Client: The target is a ribosomal protein S18 acetylase RimI-like enzyme from Alphaproteobacteria.

Target sequence: MTLKSATPIPALTHAASLGISLREMTARDMQFLAQVYRSTREEELALTPWNEDQKHAFISMQFRAQHEHYQAHYPDALWLIIQRSGEAIGRLYLERWQSEHRIIDIALLPAHRGAGIGGAILRDLTDEASAANKAVGIHVEKANPAMALYHRLGFVTVEDKGVYDLLRRSTDAKAIR

Starting minibinder: MKEEKLEKFLEILKKQLERFYEFLFYMSPHEPSDEEIEKIFKNLEEMLEFLEKQYEEFKKELK

The two are predicted to dock like this:
């Protein structure tokens, strides 16, 4: 019996035109991933009276807990590093389910935000899911500045999860105009 | 003044704890098992211990 075990890395078209590629995470990426995580928390950290050692201790604890949680709850996920011209710039965690592709997490380092990269990746992911007749789901913090982007791409809130909303783009969501 | 700064810091810590709690309980594809709940509580205990230490240190600095 031939095993067909590889879960393919998403093919990028829109994002590839911006120099974006994906590769699998390795253990060597942990420090980079902690940096990406910290970058998503900088506004919150700025409100504290903490010094850098205190901020580092807080972030290390939070990152470890998040990483372990994702690994435990999404055992078949793709853990991907987002690269721009070969340099690591963010993370993309994705699991393909029977009726839905779940974007577990997507984040870019600050220097790479606001240039259409996130939107291009999301379009490539939603195009893939649409071609497979599947929805796309993602939990997004209510305060996330990218919320408008998700809405423009056809995601809608399907569940209130406190600090987070569960967003879903249905299988028949197309350009609604 | 000192009380206002301490109250403001407590509010920041409360928001961090709420976010951490909601992440651990709600950011998964299923409701947590008993084993997963035990791990969540251990992470919450570690977070609470860290935050308590930060509160006491800040309180001393405001002296």
């Amino acid at each position: 019996m031939t095993l067909k075990s590889a879960t393919p890395i998403p093919a990028l078209t829109h994002a590839a035109s911006l120099g974006i590629s994906l590769r699998e995470m390795t253990a060597r990426d942990m420090q980079f991933l902690a940096q990406v995580y910290r970058s998503t928390r900088e506004e919150e950290l700025a409100l504290t009276p903490w010094n850098e050692d205190q901020k580092h201790a807080f972030i290390s604890m939070q990152f470890r807990a998040q990483h372990e949680h994702y690994q435990a709850h999404y055992p078949d996920a793709l853990w991907l590093i987002i690269q721009r011209s070969g340099e690591a710039i963010g993370r993309l965690y994705l699991e393909r389910w029977q009726s839905e592709h779940r974007i577990i997490d997507i984040a870019l380092l600050p220097a790479h935000r606001g240039a259409g990269i996130g939107g291009a990746i999301l379009r490539d992911l939603t195009d893939e899911a649409s071609a497979a007749n599947k929805a796309v789901g993602i939990h997004v913090e209510k305060a996330n500045p990218a919320m408008a982007l998700y809405h423009r791409l056809g995601f809608v809130t399907v569940e209130d999860k406190g600090v987070y909303d569960l967003l879903r783009r249905s299988t028949d969501a197309k350009a609604i105009r | 003044m000192k009380e206002e700064k301490l109250e403001k810091f407590l509010e920041i810590l409360k928001k961090q704890l709420e976010r951490f709690y909601e992440f651990l309980f709600y950011m998964s594809p299923h409701e947590p098992s008993d084993e997963e709940i035990e791990k969540i509580f251990k992470n919450l205990e570690e977070m609470l211990e860290f935050l308590e230490k930060q509160y006491e240190e800040f309180k001393k600095e405001l002296k």

Consultant: Every structure and outcome here is a computer prediction, not a laboratory measurement.

Client: The first step changes the binder at Q16L and F50H. Q16 rests on target F58, and F50 on target W50, A57, F58 and M61. Where does the variant land relative to the start?

Consultant: Far below it, with no reliable pose predicted. Histidine may be too polar for that greasy patch, though Q16L could also contribute.

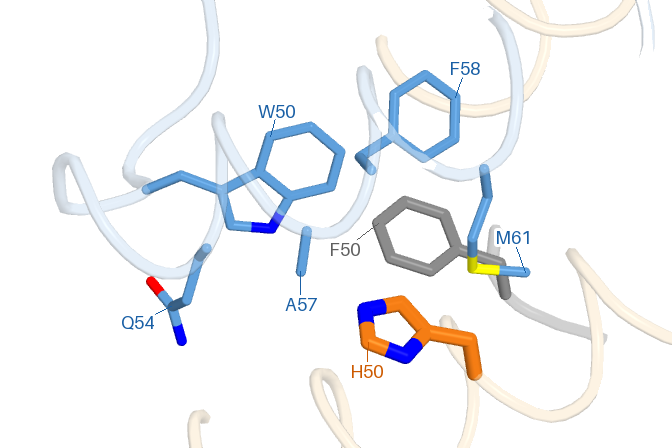
Binder change F50H near target W50, A57, F58 and M61, with the old side chain gray, the new one orange and target residues blue. Each close-up shows one of several predicted models, with close polar atoms joined by dashes; a bond that most other predictions lack is treated as absent in the text.

Client: Next, F50M comes with L51F, where binder L51 grazes target W50 and F58. True or false: predicted binding falls below the current lead, our starting design.

Consultant: True, by a lot, and the placement is uncertain. Both side chains stay hydrophobic, so shape may be the issue.

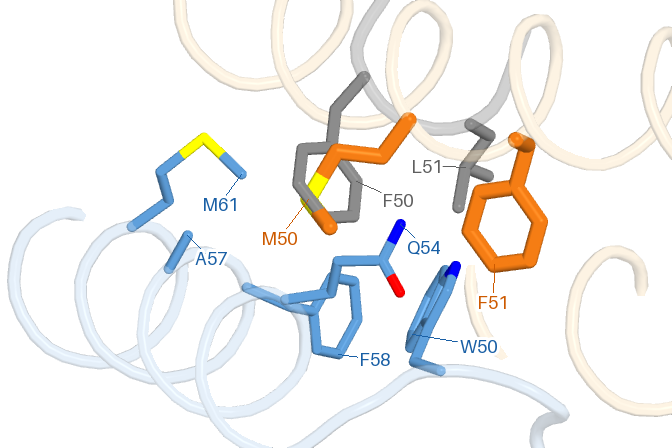
F50M and L51F beside target W50, F58 and M61.

Client: Binder E22 lies against target G162 and V163, hydrogen-bonding to the latter's backbone, while binder F58 touches target P49. Does predicted binding survive E22Y and F58N intact?

Consultant: No, it weakens greatly, and no trustworthy pose emerges. Losing either the backbone bond or the ring against proline could be responsible.

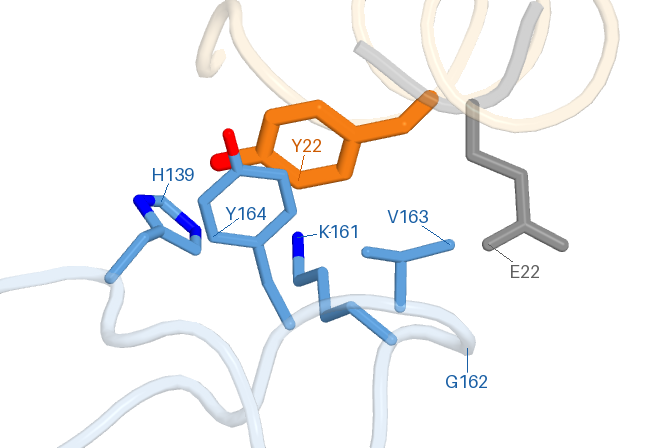
E22Y near target G162, V163 and Y164.

Client: Might F20W with F50R be expected to bind more poorly? Binder F20 contacts target Q62 and A65, and F50 covers the target's W50 patch.

Consultant: Yes, much more poorly, with no dependable pose. Arginine would bring charge into a nonpolar patch, and tryptophan may be too bulky.

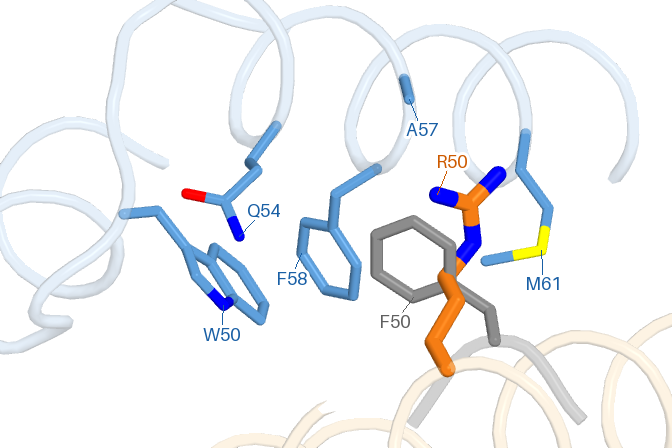
F50R, overlaid on the earlier design's pose, near target W50, F58 and M61.

Client: Binder F23 nestles among target Q66, H69, Y70 and Y164, and binder F58 meets target P49. Would one anticipate a drop in predicted binding with F23Y and F58L?

Consultant: Yes, far weaker binding is predicted. Y23 hydrogen-bonds to target Q66 and Y164, but L58 finds no steady partner, and binder F9, I12 and L13 lose contacts around target L47 to W50. The new bonds apparently cannot repay that loosening.

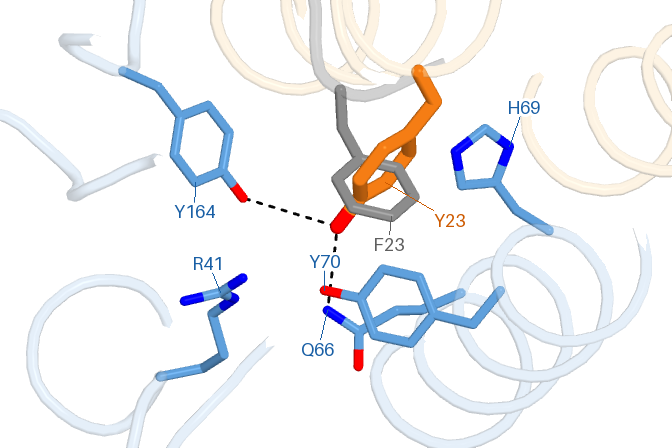
F23Y among target Q66, H69, Y70 and Y164.

Client: Binder E36 hydrogen-bonds to target H73, while E46 touches target M61 and forms a salt bridge with R64. Is E36M with E46M deleterious?

Consultant: Yes, severely, in the prediction. The binder adopts another pose, with M46 against target W50, Q54 and F58, and M36 lacking stable contact. The glutamates may help fix its orientation.

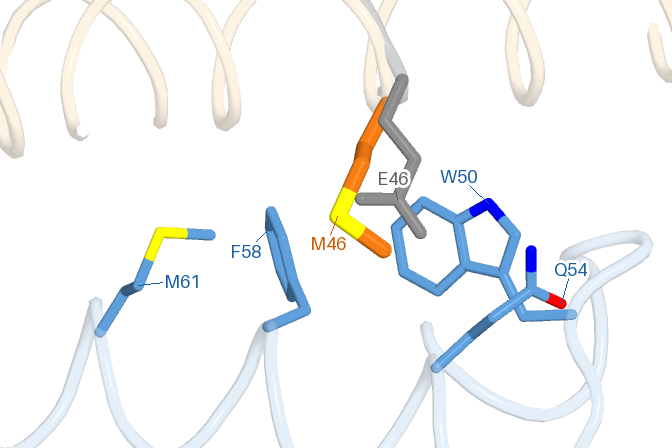
E46M near target W50, Q54 and F58, with the old binder overlaid on the new pose.

Client: Binder Q54 leans on target W50 and hydrogen-bonds to the target's own Q54. Where does Q54L land, combined with F58W at the ring facing target P49?

Consultant: Far below the current lead in predicted binding, without a convincing pose. Leucine cannot make that bond, and tryptophan might crowd the proline.

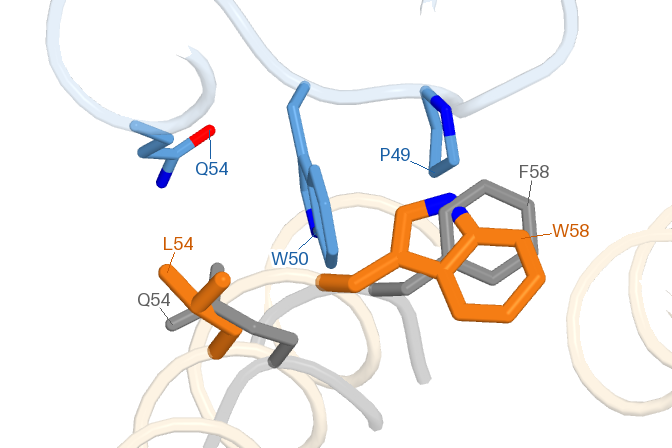
Q54L and F58W near target P49, W50 and Q54.

Client: Now Q16N and L51I, at binder residues that both touch target F58, L51 only lightly. True or false: the modelled binding is weaker.

Consultant: True, much weaker. N16 hydrogen-bonds to target E44 and Q62, and I51 settles against F58, while binder M27's backbone bond moves from target H69 to Y74. These contacts don't explain such a loss.

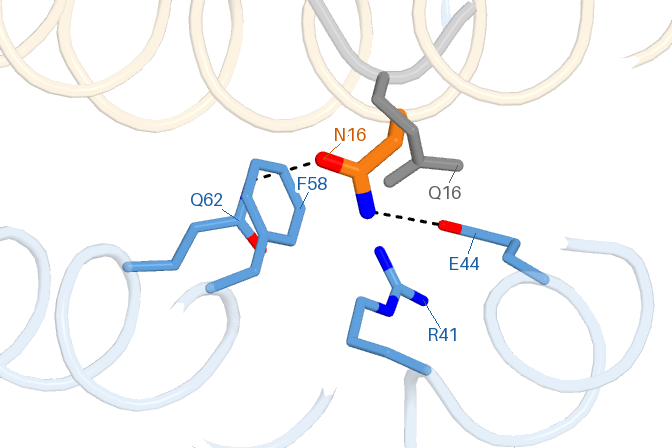
Q16N near target E44, F58 and Q62.

Client: Binder S28 touches target H73, and I40 has no lasting target contact. Does predicted binding survive S28V and I40D intact?

Consultant: Yes, and it improves, so this becomes the current lead. V28 stays against H73, while D40 hydrogen-bonds to target H69 and H73. Binder N43 also gains contacts with target R64 and A65. A carboxylate plausibly suits those histidines, although the two changes share the credit.

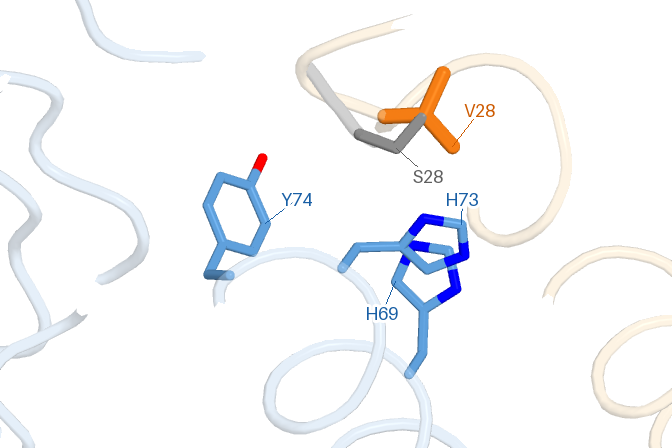
S28V near target H69, H73 and Y74.

Client: In that lead, binder I12 contacts target L47 and T48, and binder Q54 hydrogen-bonds to target W50 and Q54. Might I12L with Q54M be expected to bind more poorly?

Consultant: Yes, far poorer binding is expected. L12 shifts to target E44 and W50, M54 keeps its neighbors without the hydrogen bonds, and binder F9 leaves target P49 and W50. This end seems sensitive to both shape and polarity.

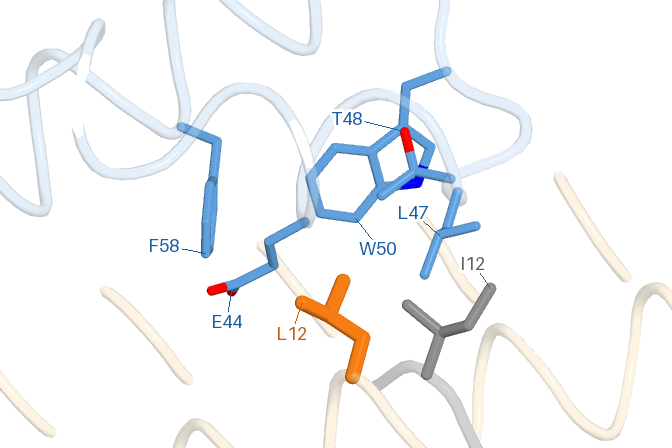
I12L near target E44, L47, T48 and W50.

Client: Binder N43 hydrogen-bonds to target R64 and E68 and touches A65, and binder F58 still meets target P49. Would one anticipate a drop in predicted binding with N43H and F58Y?

Consultant: No, better binding is predicted, and both changes join the current lead. H43 lies against target A65 and E68, keeping the E68 bond, and Y58 remains on P49. Histidine may add surface while tyrosine preserves the ring contact, but neither effect is isolated.

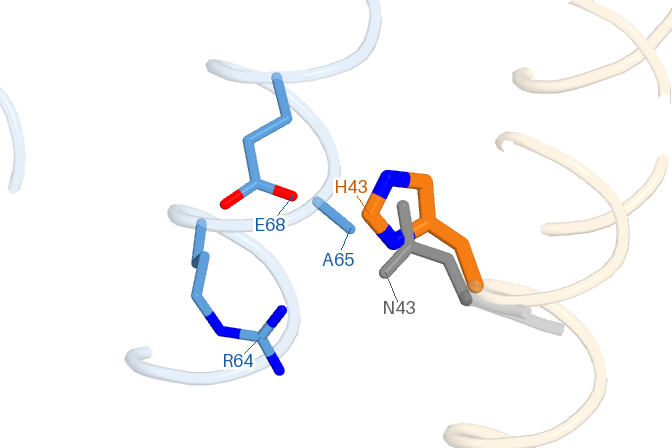
N43H near target R64, A65 and E68.

Client: Binder Q16 now hydrogen-bonds to target R41 and E44. Binder R19 forms salt bridges with target E44 and E141, despite the like charge of nearby R41. Is Q16Y with R19H deleterious?

Consultant: Yes, it is predicted to be deleterious. Y16 bonds to the backbone of target E44 and L45, and H19 to R41, E141 and Y164. The salt bridges vanish, which may outweigh those gains.

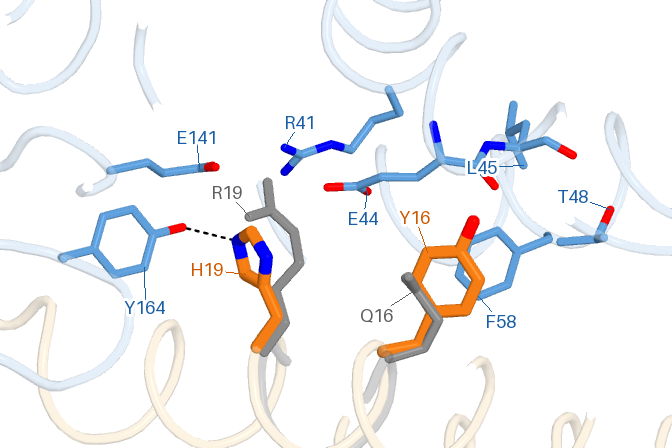
Q16Y and R19H near target R41, E44, L45 and E141.

Client: Binder F23 sits against target Q66, H69 and Y70, and E36 against target H73. Where does F23I with E36L land?

Consultant: Far below the current lead, by prediction. L36 keeps H73, but I23 touches target Y164 and retains only a backbone bond to H69. Isoleucine probably cannot fill the ring's space, though E36L may matter too.

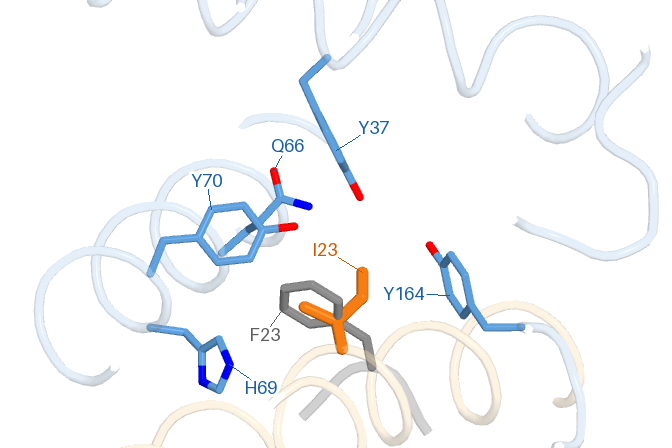
F23I among target Q66, H69, Y70 and Y164.

Client: Take I12A with L51I. Binder I12 rests on target L47 and T48, and L51 just brushes target F58. True or false: predicted binding drops.

Consultant: True, steeply. I51 contacts target W50 and F58, but A12 scarcely reaches T48, and binder L13 loses W50. Alanine may leave a gap, although L51I also features in an earlier large loss.

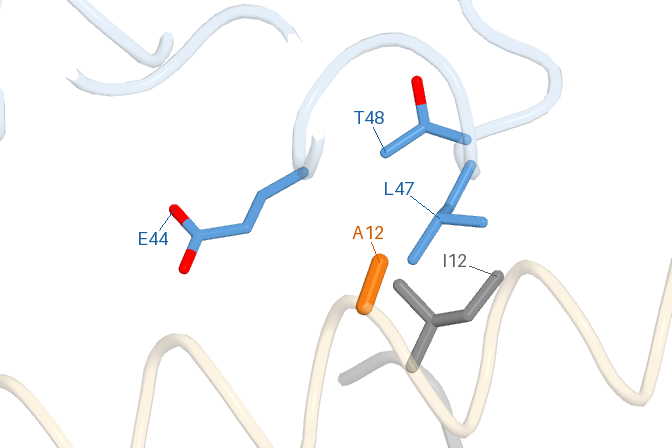
I12A near target E44, L47 and T48.

Client: Does predicted binding survive R19K and F50L intact? Binder R19 pairs with target E44 and E141, and F50 covers target W50, A57, F58 and M61.

Consultant: Yes, it is about the same, so the current lead stays. K19 keeps both salt bridges, and L50 holds that patch except for W50. Positive charge at 19 and a well-fitting hydrophobe at 50 seem sufficient.

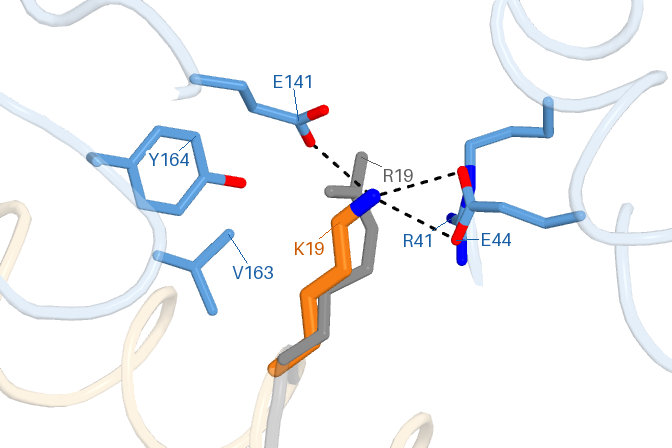
R19K near target R41, E44 and E141.

Client: Might H43N with F50H be expected to bind more poorly? Binder H43 contacts target A65 and E68, and F50 fills the same nonpolar patch.

Consultant: Yes, much poorer binding is expected. N43 keeps A65 and the E68 bond, while H50 loses target W50 and A57. Since earlier leads carry N43, the polar ring at 50 is the likelier cause.

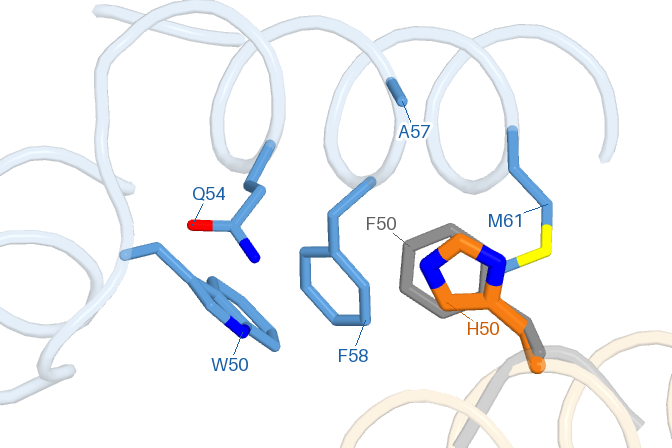
F50H near target W50, A57, F58 and M61.

Client: Which design comes out best?

Consultant: The one carrying S28V, I40D, N43H and F58Y. It has a confidently modelled interface and is predicted to bind far better than the start.

Final sequence: MKEEKLEKFLEILKKQLERFYEFLFYMVPHEPSDEEIEKDFKHLEEMLEFLEKQYEEYKKELK

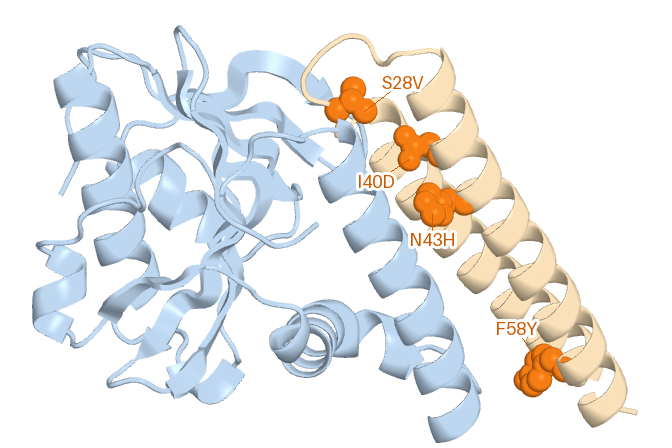
The final complex, with the target pale blue, the binder pale orange and side chains that differ from the start as orange spheres.

Client: What does this target want from a binder?

Consultant: The predictions favor a hydrophobic grip around target L47 to M61, supplied by binder F9, I12, L13, M47 and F50, with phenylalanine or tyrosine at 58 against target P49. Leucine appears tolerable at 50. They also favor keeping binder F20 and F23 along the target helix from Q62 to Y70, and M27, V28 and P29 in the loop near target H69 to Y74.

Polar partners complete the favored interface: binder Q16 and a positive residue at 19 near target E44, E22 at the V163 backbone, D40 between H69 and H73, H43 at E68, E46 at R64, and Q54 at the target's W50 and Q54.

The predictions discourage polar or charged residues at binder 50, replacing I12, F23 or L51, and trading these polar partners for greasy ones. Because every step pairs two changes, each single-position preference remains an inference.